Side-chain swaps in a nanobody against Cas2

The target is the CRISPR-associated endoribonuclease Cas2, from a protein family involved in microbial adaptive immunity. The nanobody is modelled against its beta sheet, covering a largely hydrophobic face and running alongside an edge strand.

Target sequence: MKIILIYDISLIEKEDQKRLIKVMKIARKYLHHIQKSVFEGDLTYGKLKRLENEILNVVDKKRDSVIIYTFPDGVNFERHILTDVEDLTANIL

Starting nanobody sequence: EVQLVESGGGLVQPGRSLTLSCAASGFAVSRYAMGWYRQAPGKQRELVAAIHLNIIVYADSVKGRFTISRDNAKNSIYLQMNSLRPEDTALYYCARIAPSGSGEEPVWGQGTQVTVSS

Predicted complex (target, then binder):
Amino acid sequence: MKIILIYDISLIEKEDQKRLIKVMKIARKYLHHIQKSVFEGDLTYGKLKRLENEILNVVDKKRDSVIIYTFPDGVNFERHILTDVEDLTANIL
Amino acid sequence: EVQLVESGGGLVQPGRSLTLSCAASGFAVSRYAMGWYRQAPGKQRELVAAIHLNIIVYADSVKGRFTISRDNAKNSIYLQMNSLRPEDTALYYCARIAPSGSGEEPVWGQGTQVTVSS
């Protein structure tokens, strides 16, 4: 299934940056970093459940936002690269 | 108060083009995943295209022929349909897509009919 992961980690104090780093490391294990806190990729149901559990073990459920969209197989992502920055997803396929 | 109103459907010949429009009210389209779905008679509703942030998704069956777009100022999404085929005949729905596992329901419009026939 195709996945879009979007998160917004509340950064009120300096120690909150540890959660942001942990969430980003978890997301990179499963998905491709697009920009900011936006990730995309293909996951099986089992990998999606592992991703969800790992993220939930790290975030502050009262302050942080984590949103996942799922799409069935038979769809493709398109990316529009508008700047000279290298496409971060090019090395995964 | 949340509403989606589709327009632009009709009867066209194969190989021709149509543009579908979806006007949203009660929320900002820029803040949600938005999409086009279609349902042919006797078939399940299927995703055609979706847009959220800088990510666009297309069904394989329409890739290269259909283009989804968003106009935040008009609070609308569009579907440009080129090189239409008889198999594109369906009722097309605009949707606000619900996040996975959120318990929220998608928001649907009433649909606009597209018929591709000689």

Residues are numbered sequentially along each chain, without an antibody numbering scheme. At the start, the binder's CDR2 pairs with the backbone of target N76 and E78, while side chains from all three CDRs gather around target Y69. Every structure and binding effect here comes from computation, and none has been measured. Each design makes one swap in the current lead, the best design so far.

1. Binder Y58 in CDR2 pairs with the backbone of target N76 and rests against target E78. Is Y to N at position 58 enhancing, neutral or detrimental for affinity? Enhancing, by prediction, and this design becomes the current lead. Asparagine keeps the backbone pairing and forms a hydrogen bond with E78. A smaller side chain may suit this strand edge better than a bulky ring.

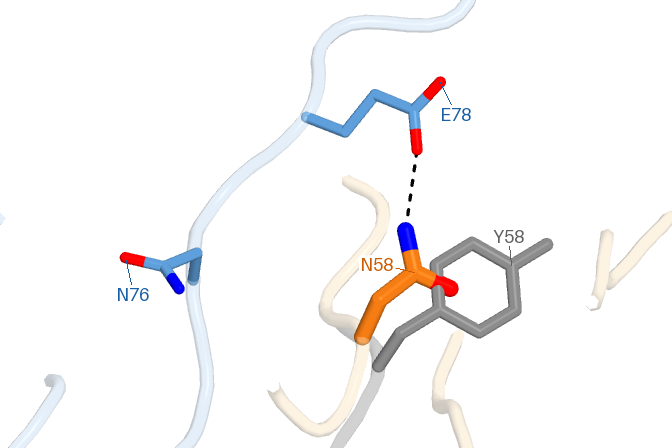
Y to N at binder position 58, with the old side chain in gray, the new one in orange, and target N76 and E78 in blue. Throughout, dashed lines are the polar contacts of just the one model drawn; the text follows the consensus of the predictions, so the two can differ.

2. Binder A98 in CDR3 only grazes target Y69. Does A to L at position 98 strengthen binding? No, predicted binding gets far weaker, and alanine stays. The variant cannot be placed reliably on the target, so there are no contacts to explain the loss.

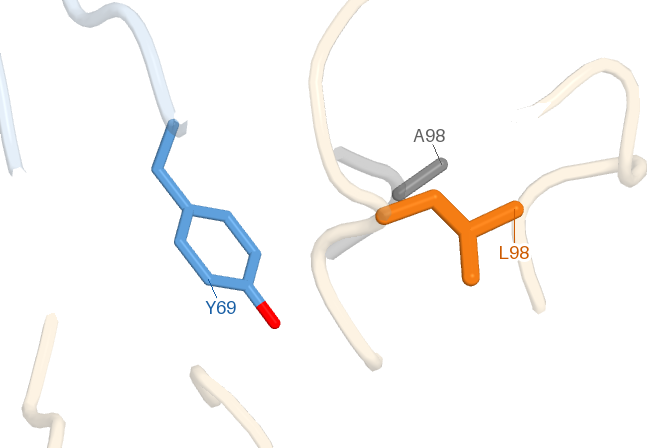
A to L at binder position 98, beside target Y69.

3. Binder H52 in CDR2 lies against target Y69. Would H to V at position 52 be an upgrade for binding? Yes, a predicted upgrade, and the swap joins the current lead. Valine touches target I4 as well as Y69. Elsewhere, binder N54 gains a backbone hydrogen bond with target H80, binder N58 bonds further to target N76, and binder D60 meets target V75. A compact, nonpolar side chain probably fits this hydrophobic patch better than a polar ring.

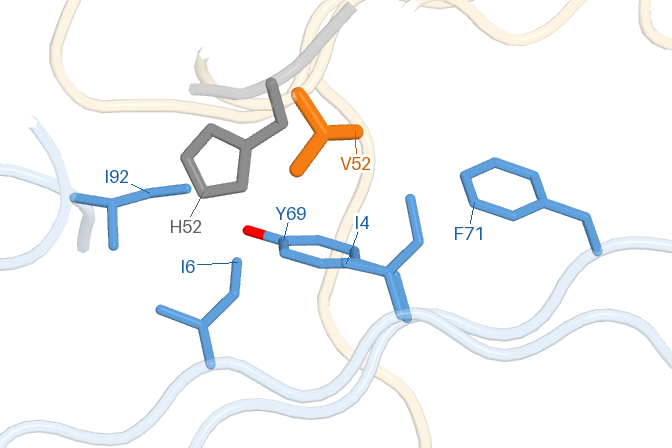
H to V at binder position 52, among target I4, I6, Y69, F71 and I92.

4. Binder I97 in CDR3 also leans on target Y69. Does the variant with I to D at position 97 lose affinity? Yes, the computed loss is large, so isoleucine stays. Aspartate hardly reaches Y69, and binder A50, N54 and S100 lose contacts with target F71, Q35 and I68, respectively. The likely cost is putting a short, charged group where a hydrophobic one covers the aromatic ring.

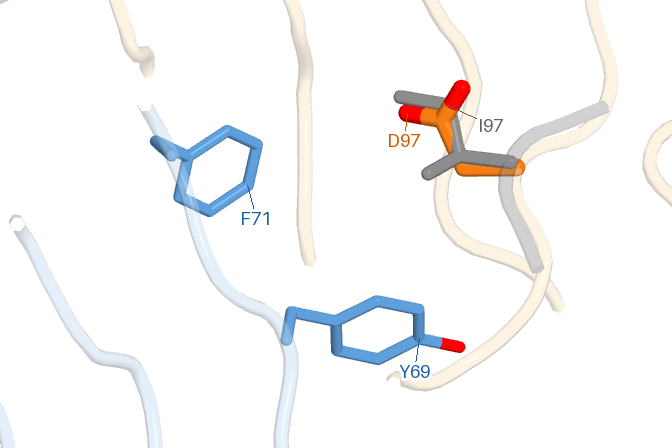
I to D at binder position 97, near target Y69 and F71.

5. Binder N54 in CDR2 hydrogen-bonds to target Q35 and pairs with the backbone of target H80. How would you classify the effect of N to Y at position 54 on affinity? Neutral, as modelled, and the current lead stands. Tyrosine keeps the backbone pairing and trades the Q35 bond for contact with target I34 and R79. The gain and loss may roughly cancel.

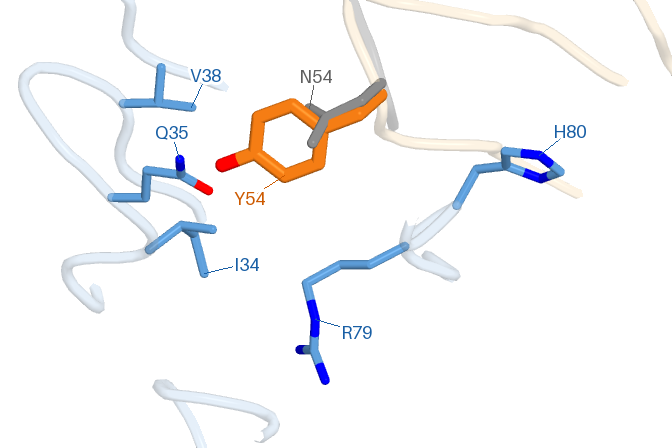
N to Y at binder position 54, with target I34, Q35, V38, R79 and H80.

6. Binder N54 therefore still bonds to target Q35 and H80. Does N to H at position 54 strengthen binding? No, predicted binding stays about the same, and the swap is set aside. Histidine rests against Q35 without the hydrogen bond and keeps the backbone link to H80. This suggests that the side-chain bond to Q35 is replaceable.

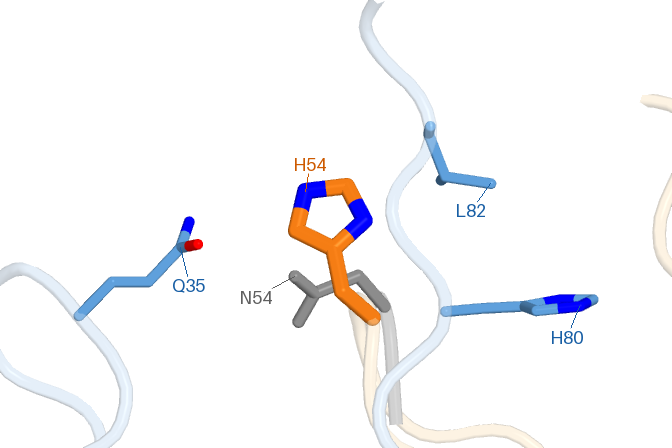
N to H at binder position 54, with target Q35, H80 and L82.

7. Binder A33 in CDR1 sits against target Y69. Suppose we swap A to L at position 33: is that an upgrade for binding? No, it is a large predicted downgrade, and alanine stays. Leucine reaches both Y69 and target F71, but binder A50, V52 and I55 lose their respective contacts with target F71, Y69 and F77. The extra bulk seems to push its neighbours off the sheet.

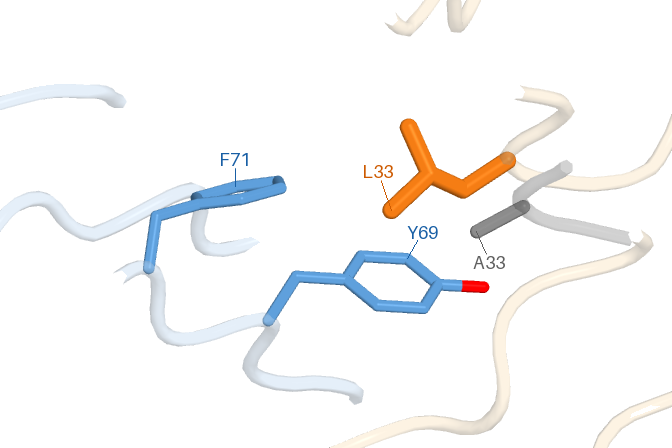
A to L at binder position 33, beside target Y69 and F71.

8. Binder N58 hydrogen-bonds to target N76 and E78. Does N to Y at position 58 cost affinity? Yes, computed affinity falls, so asparagine stays. Tyrosine keeps the backbone pairing with N76 and touches E78, but the other hydrogen bonds at this position go, as does the contact between binder D60 and target V75. As design 1 suggests, the ring seems a poorer fit here, now also with valine at binder position 52.

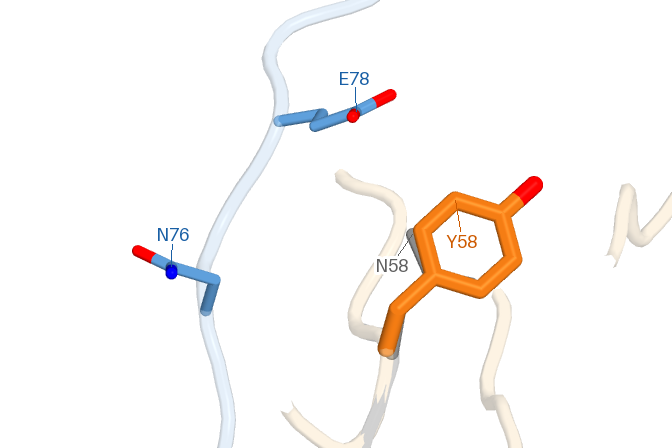
N to Y at binder position 58, with target N76 and E78.

9. Binder A33 meets target Y69 with just a methyl group for a side chain. Is A to V at position 33 enhancing, neutral or detrimental? Detrimental to predicted affinity, and the swap is dropped. Valine still touches Y69, but binder V52 shifts from Y69 to target F71, and binder A50 loses F71. With leucine costing more than valine, the likely explanation is a shortage of room.

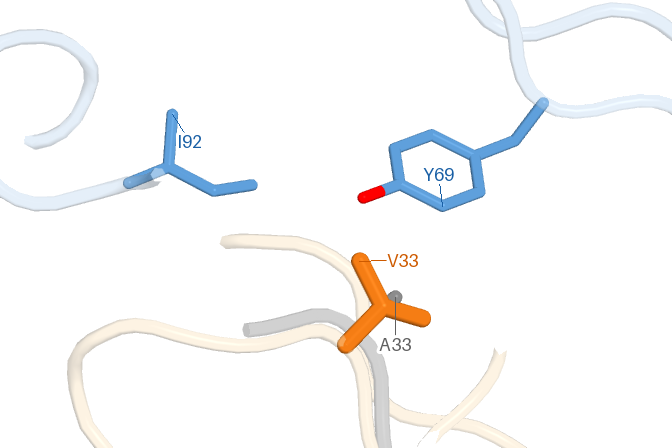
A to V at binder position 33, near target Y69 and I92.

10. Binder S100 in CDR3 pairs with the backbone of target I68 and touches both I68 and target T70. Does S to Y at position 100 strengthen binding? Yes, it strengthens modelled binding and is carried into the current lead. Tyrosine keeps those contacts and extends to a target helix, lying against L48 and hydrogen-bonding to E52. Binder N54 also gains a bond to the backbone of target H80. The ring probably supplies hydrophobic contact while placing its hydroxyl within reach of the acid.

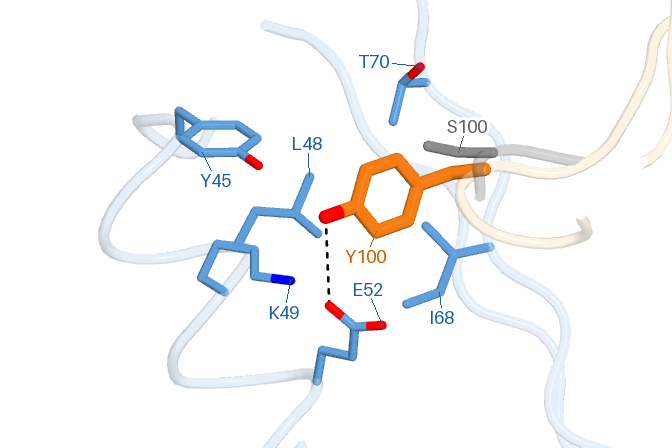
S to Y at binder position 100, among target Y45, L48, K49, E52, I68 and T70.

11. Binder N58 retains its hydrogen bonds to target N76 and E78. Would N to L at position 58 be an upgrade for binding? No, the prediction is more of a wash, and asparagine stays. Leucine keeps the N76 backbone pairing and rests on E78, which binder I56 now touches too. Binder N54 loses its bonds to target H80, and binder D60 leaves target V75. Since leucine does about as well without bonding to E78, asparagine's advantage over tyrosine may lie more in size or shape than in polarity.

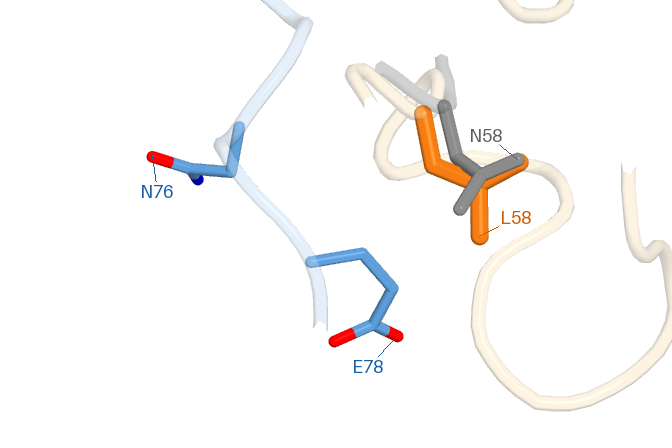
N to L at binder position 58, with target N76 and E78.

12. Binder Y100 contacts target L48, I68 and T70 and bonds to target E52. Does the variant with Y to D at position 100 lose affinity? Yes, affinity is predicted to drop, so tyrosine stays. Aspartate holds on to I68 and T70 but loses L48 and the E52 bond. It also puts a negative charge near E52, which probably repels it.

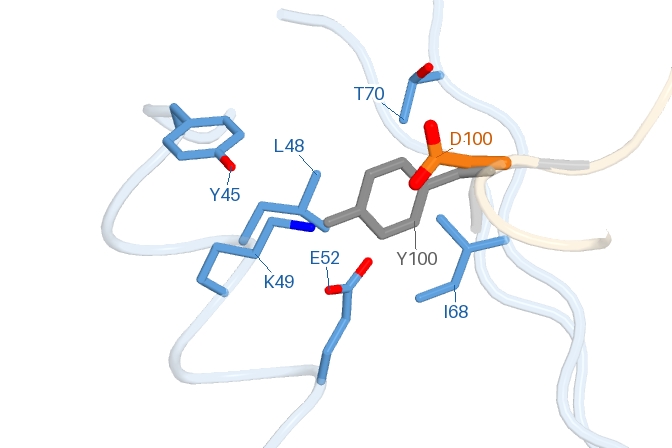
Y to D at binder position 100, with target L48, E52, I68 and T70 among the residues shown.

13. Binder V57 in CDR2 nestles among target F71, V75 and F77. How would you classify V to M at position 57? Neutral for computed affinity, and valine stays. Methionine keeps those partners and adds target K2 and N76, while binder L47 gains target V75. However, binder N54 shifts from target H80 to I81, and binder I56 also loses H80. The longer chain appears to rearrange the interface without a net benefit.

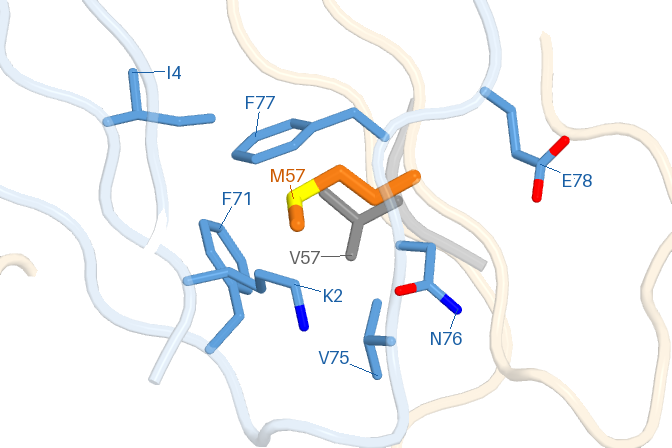
V to M at binder position 57, among target residues including K2, F71, V75, N76 and F77.

14. Binder Y100 spans from target I68 and T70 to L48 and E52 on the target's helix. Does Y to I at position 100 strengthen binding? No, modelled binding gets weaker, and the current lead stands. Isoleucine touches L48, I68 and T70 and keeps the backbone pairing, but its side chain cannot hydrogen-bond to E52. Binder N54 also loses a bond to target H80. Hydrophobic contact alone seems unable to replace tyrosine's reach and polar tip.

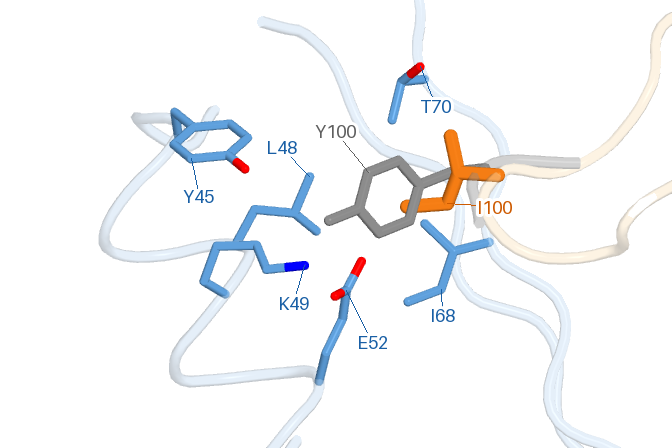
Y to I at binder position 100, among target Y45, L48, K49, E52, I68 and T70.

15. Binder I56 in CDR2 pairs with the backbone of target E78 and leans on target H80. Suppose we swap I to Y at position 56: is that an upgrade? No, predicted binding is much the same, and isoleucine stays. Tyrosine keeps both interactions and also lies along E78, while binder V52 picks up target F71. The backbone pairing, which either residue supplies, may be what matters most here.

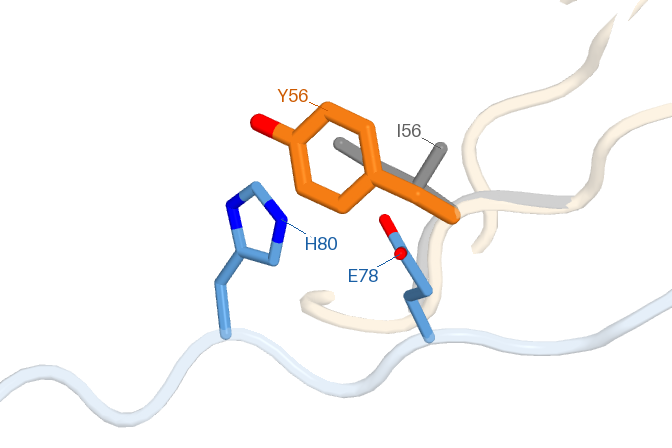
I to Y at binder position 56, beside target E78 and H80.

16. In the current lead, binder N54 touches target L88 as well as bonding to target Q35 and H80. Does N to Y at position 54 lose affinity in this setting? No, computed affinity is preserved, though the swap is not kept. Tyrosine rests on Q35 and bonds to it but gives up H80 and L88, while binder V52 gains target F71. Even the link to H80 appears replaceable.

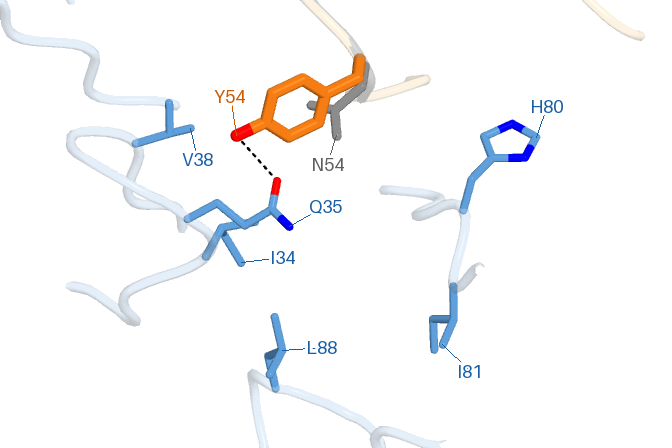
N to Y at binder position 54, with target I34, Q35, V38, H80, I81 and L88.

17. Binder N54 again starts with target Q35, H80 and L88 as partners. Is N to S at position 54 enhancing, neutral or detrimental? Neutral, by prediction, so the current lead is unchanged. Serine keeps the Q35 bond and the H80 backbone pairing, losing the side-chain bond to H80 and the L88 contact. Binder I56 gains contact with target E78. The lost interactions probably contribute little.

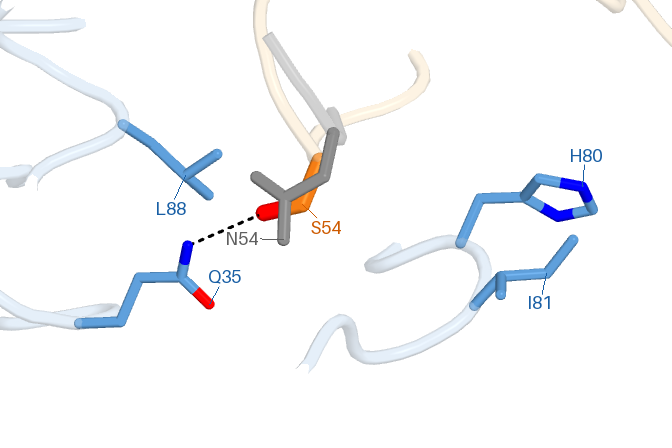
N to S at binder position 54, with target Q35, H80, I81 and L88.

18. Binder A98 has only glancing contact with target Y69. Does A to M at position 98 strengthen binding? No, expected binding stays about level, and alanine remains. Methionine likewise scarcely meets Y69. Size alone therefore cannot account for leucine's result in design 2, and the contacts do not explain the difference.

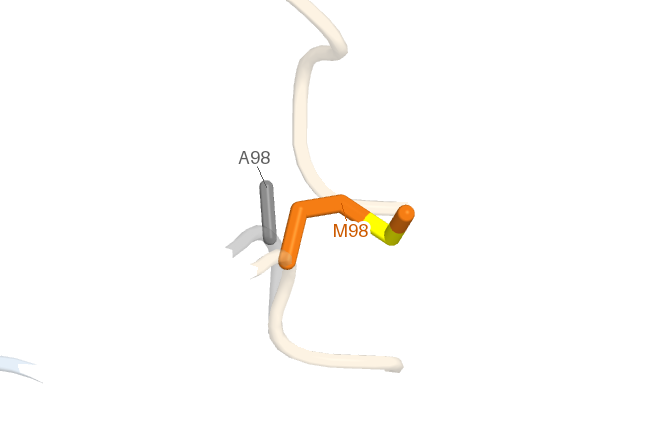
A to M at binder position 98, with no target residue near enough to be drawn.

19. The side chain of binder N54 bonds to target Q35 and H80 and touches target L88. Would N to D at position 54 be an upgrade for binding? No, it is a predicted wash, and asparagine stays. Aspartate retains only the backbone pairing with H80, again suggesting that little depends on this side chain.

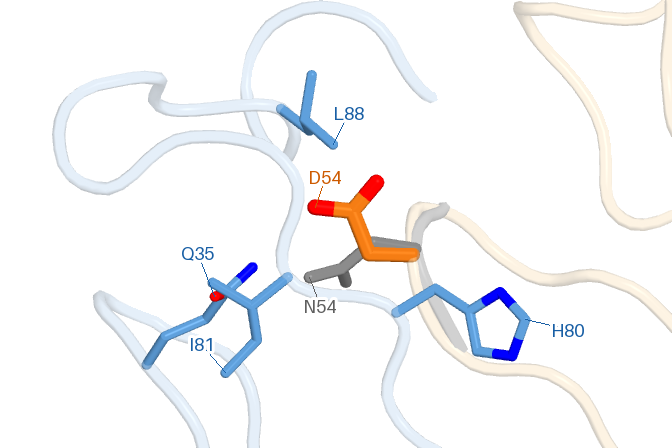
N to D at binder position 54, with target Q35, H80, I81 and L88.

The best overall is design 10, which combines Y to N at position 58, H to V at position 52 and S to Y at position 100. Its predicted binding is far better than that of the starting nanobody, though confidence in the modelled interface is moderate.

Final nanobody sequence: EVQLVESGGGLVQPGRSLTLSCAASGFAVSRYAMGWYRQAPGKQRELVAAIVLNIIVNADSVKGRFTISRDNAKNSIYLQMNSLRPEDTALYYCARIAPYGSGEEPVWGQGTQVTVSS

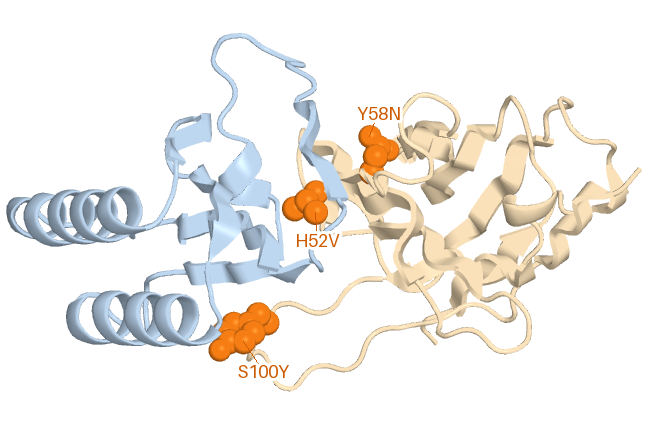
The whole final complex, with Cas2 in pale blue, the nanobody in pale orange, and the side chains that differ from the start as orange spheres.

The predictions favor a binder that covers the target's sheet with closely fitting nonpolar side chains. Around target Y69 and I4, that means a small alanine at binder position 33, a compact valine at 52 and a hydrophobic isoleucine at 97. Binder L47, A50, I55 and V57 extend the cover over target F71 and F77, although of these only position 57 is varied, and it accepts methionine.

Along the target's edge strand, binder positions 56, 58 and 60 supply backbone hydrogen bonds, with a medium-sized asparagine or leucine favored at 58. At binder position 100, the predictions prefer tyrosine, which reaches both L48 and E52 on the target. Binder position 54 tolerates every replacement tried, and 56 accepts tyrosine, all without a clear gain.

On the binder, the predictions argue against added bulk at 33, histidine at 52, tyrosine at 58, aspartate at 97, leucine at 98, and aspartate or isoleucine in place of tyrosine at 100. They favor side chains that fit the available space and leave their neighbours seated on the target's hydrophobic face.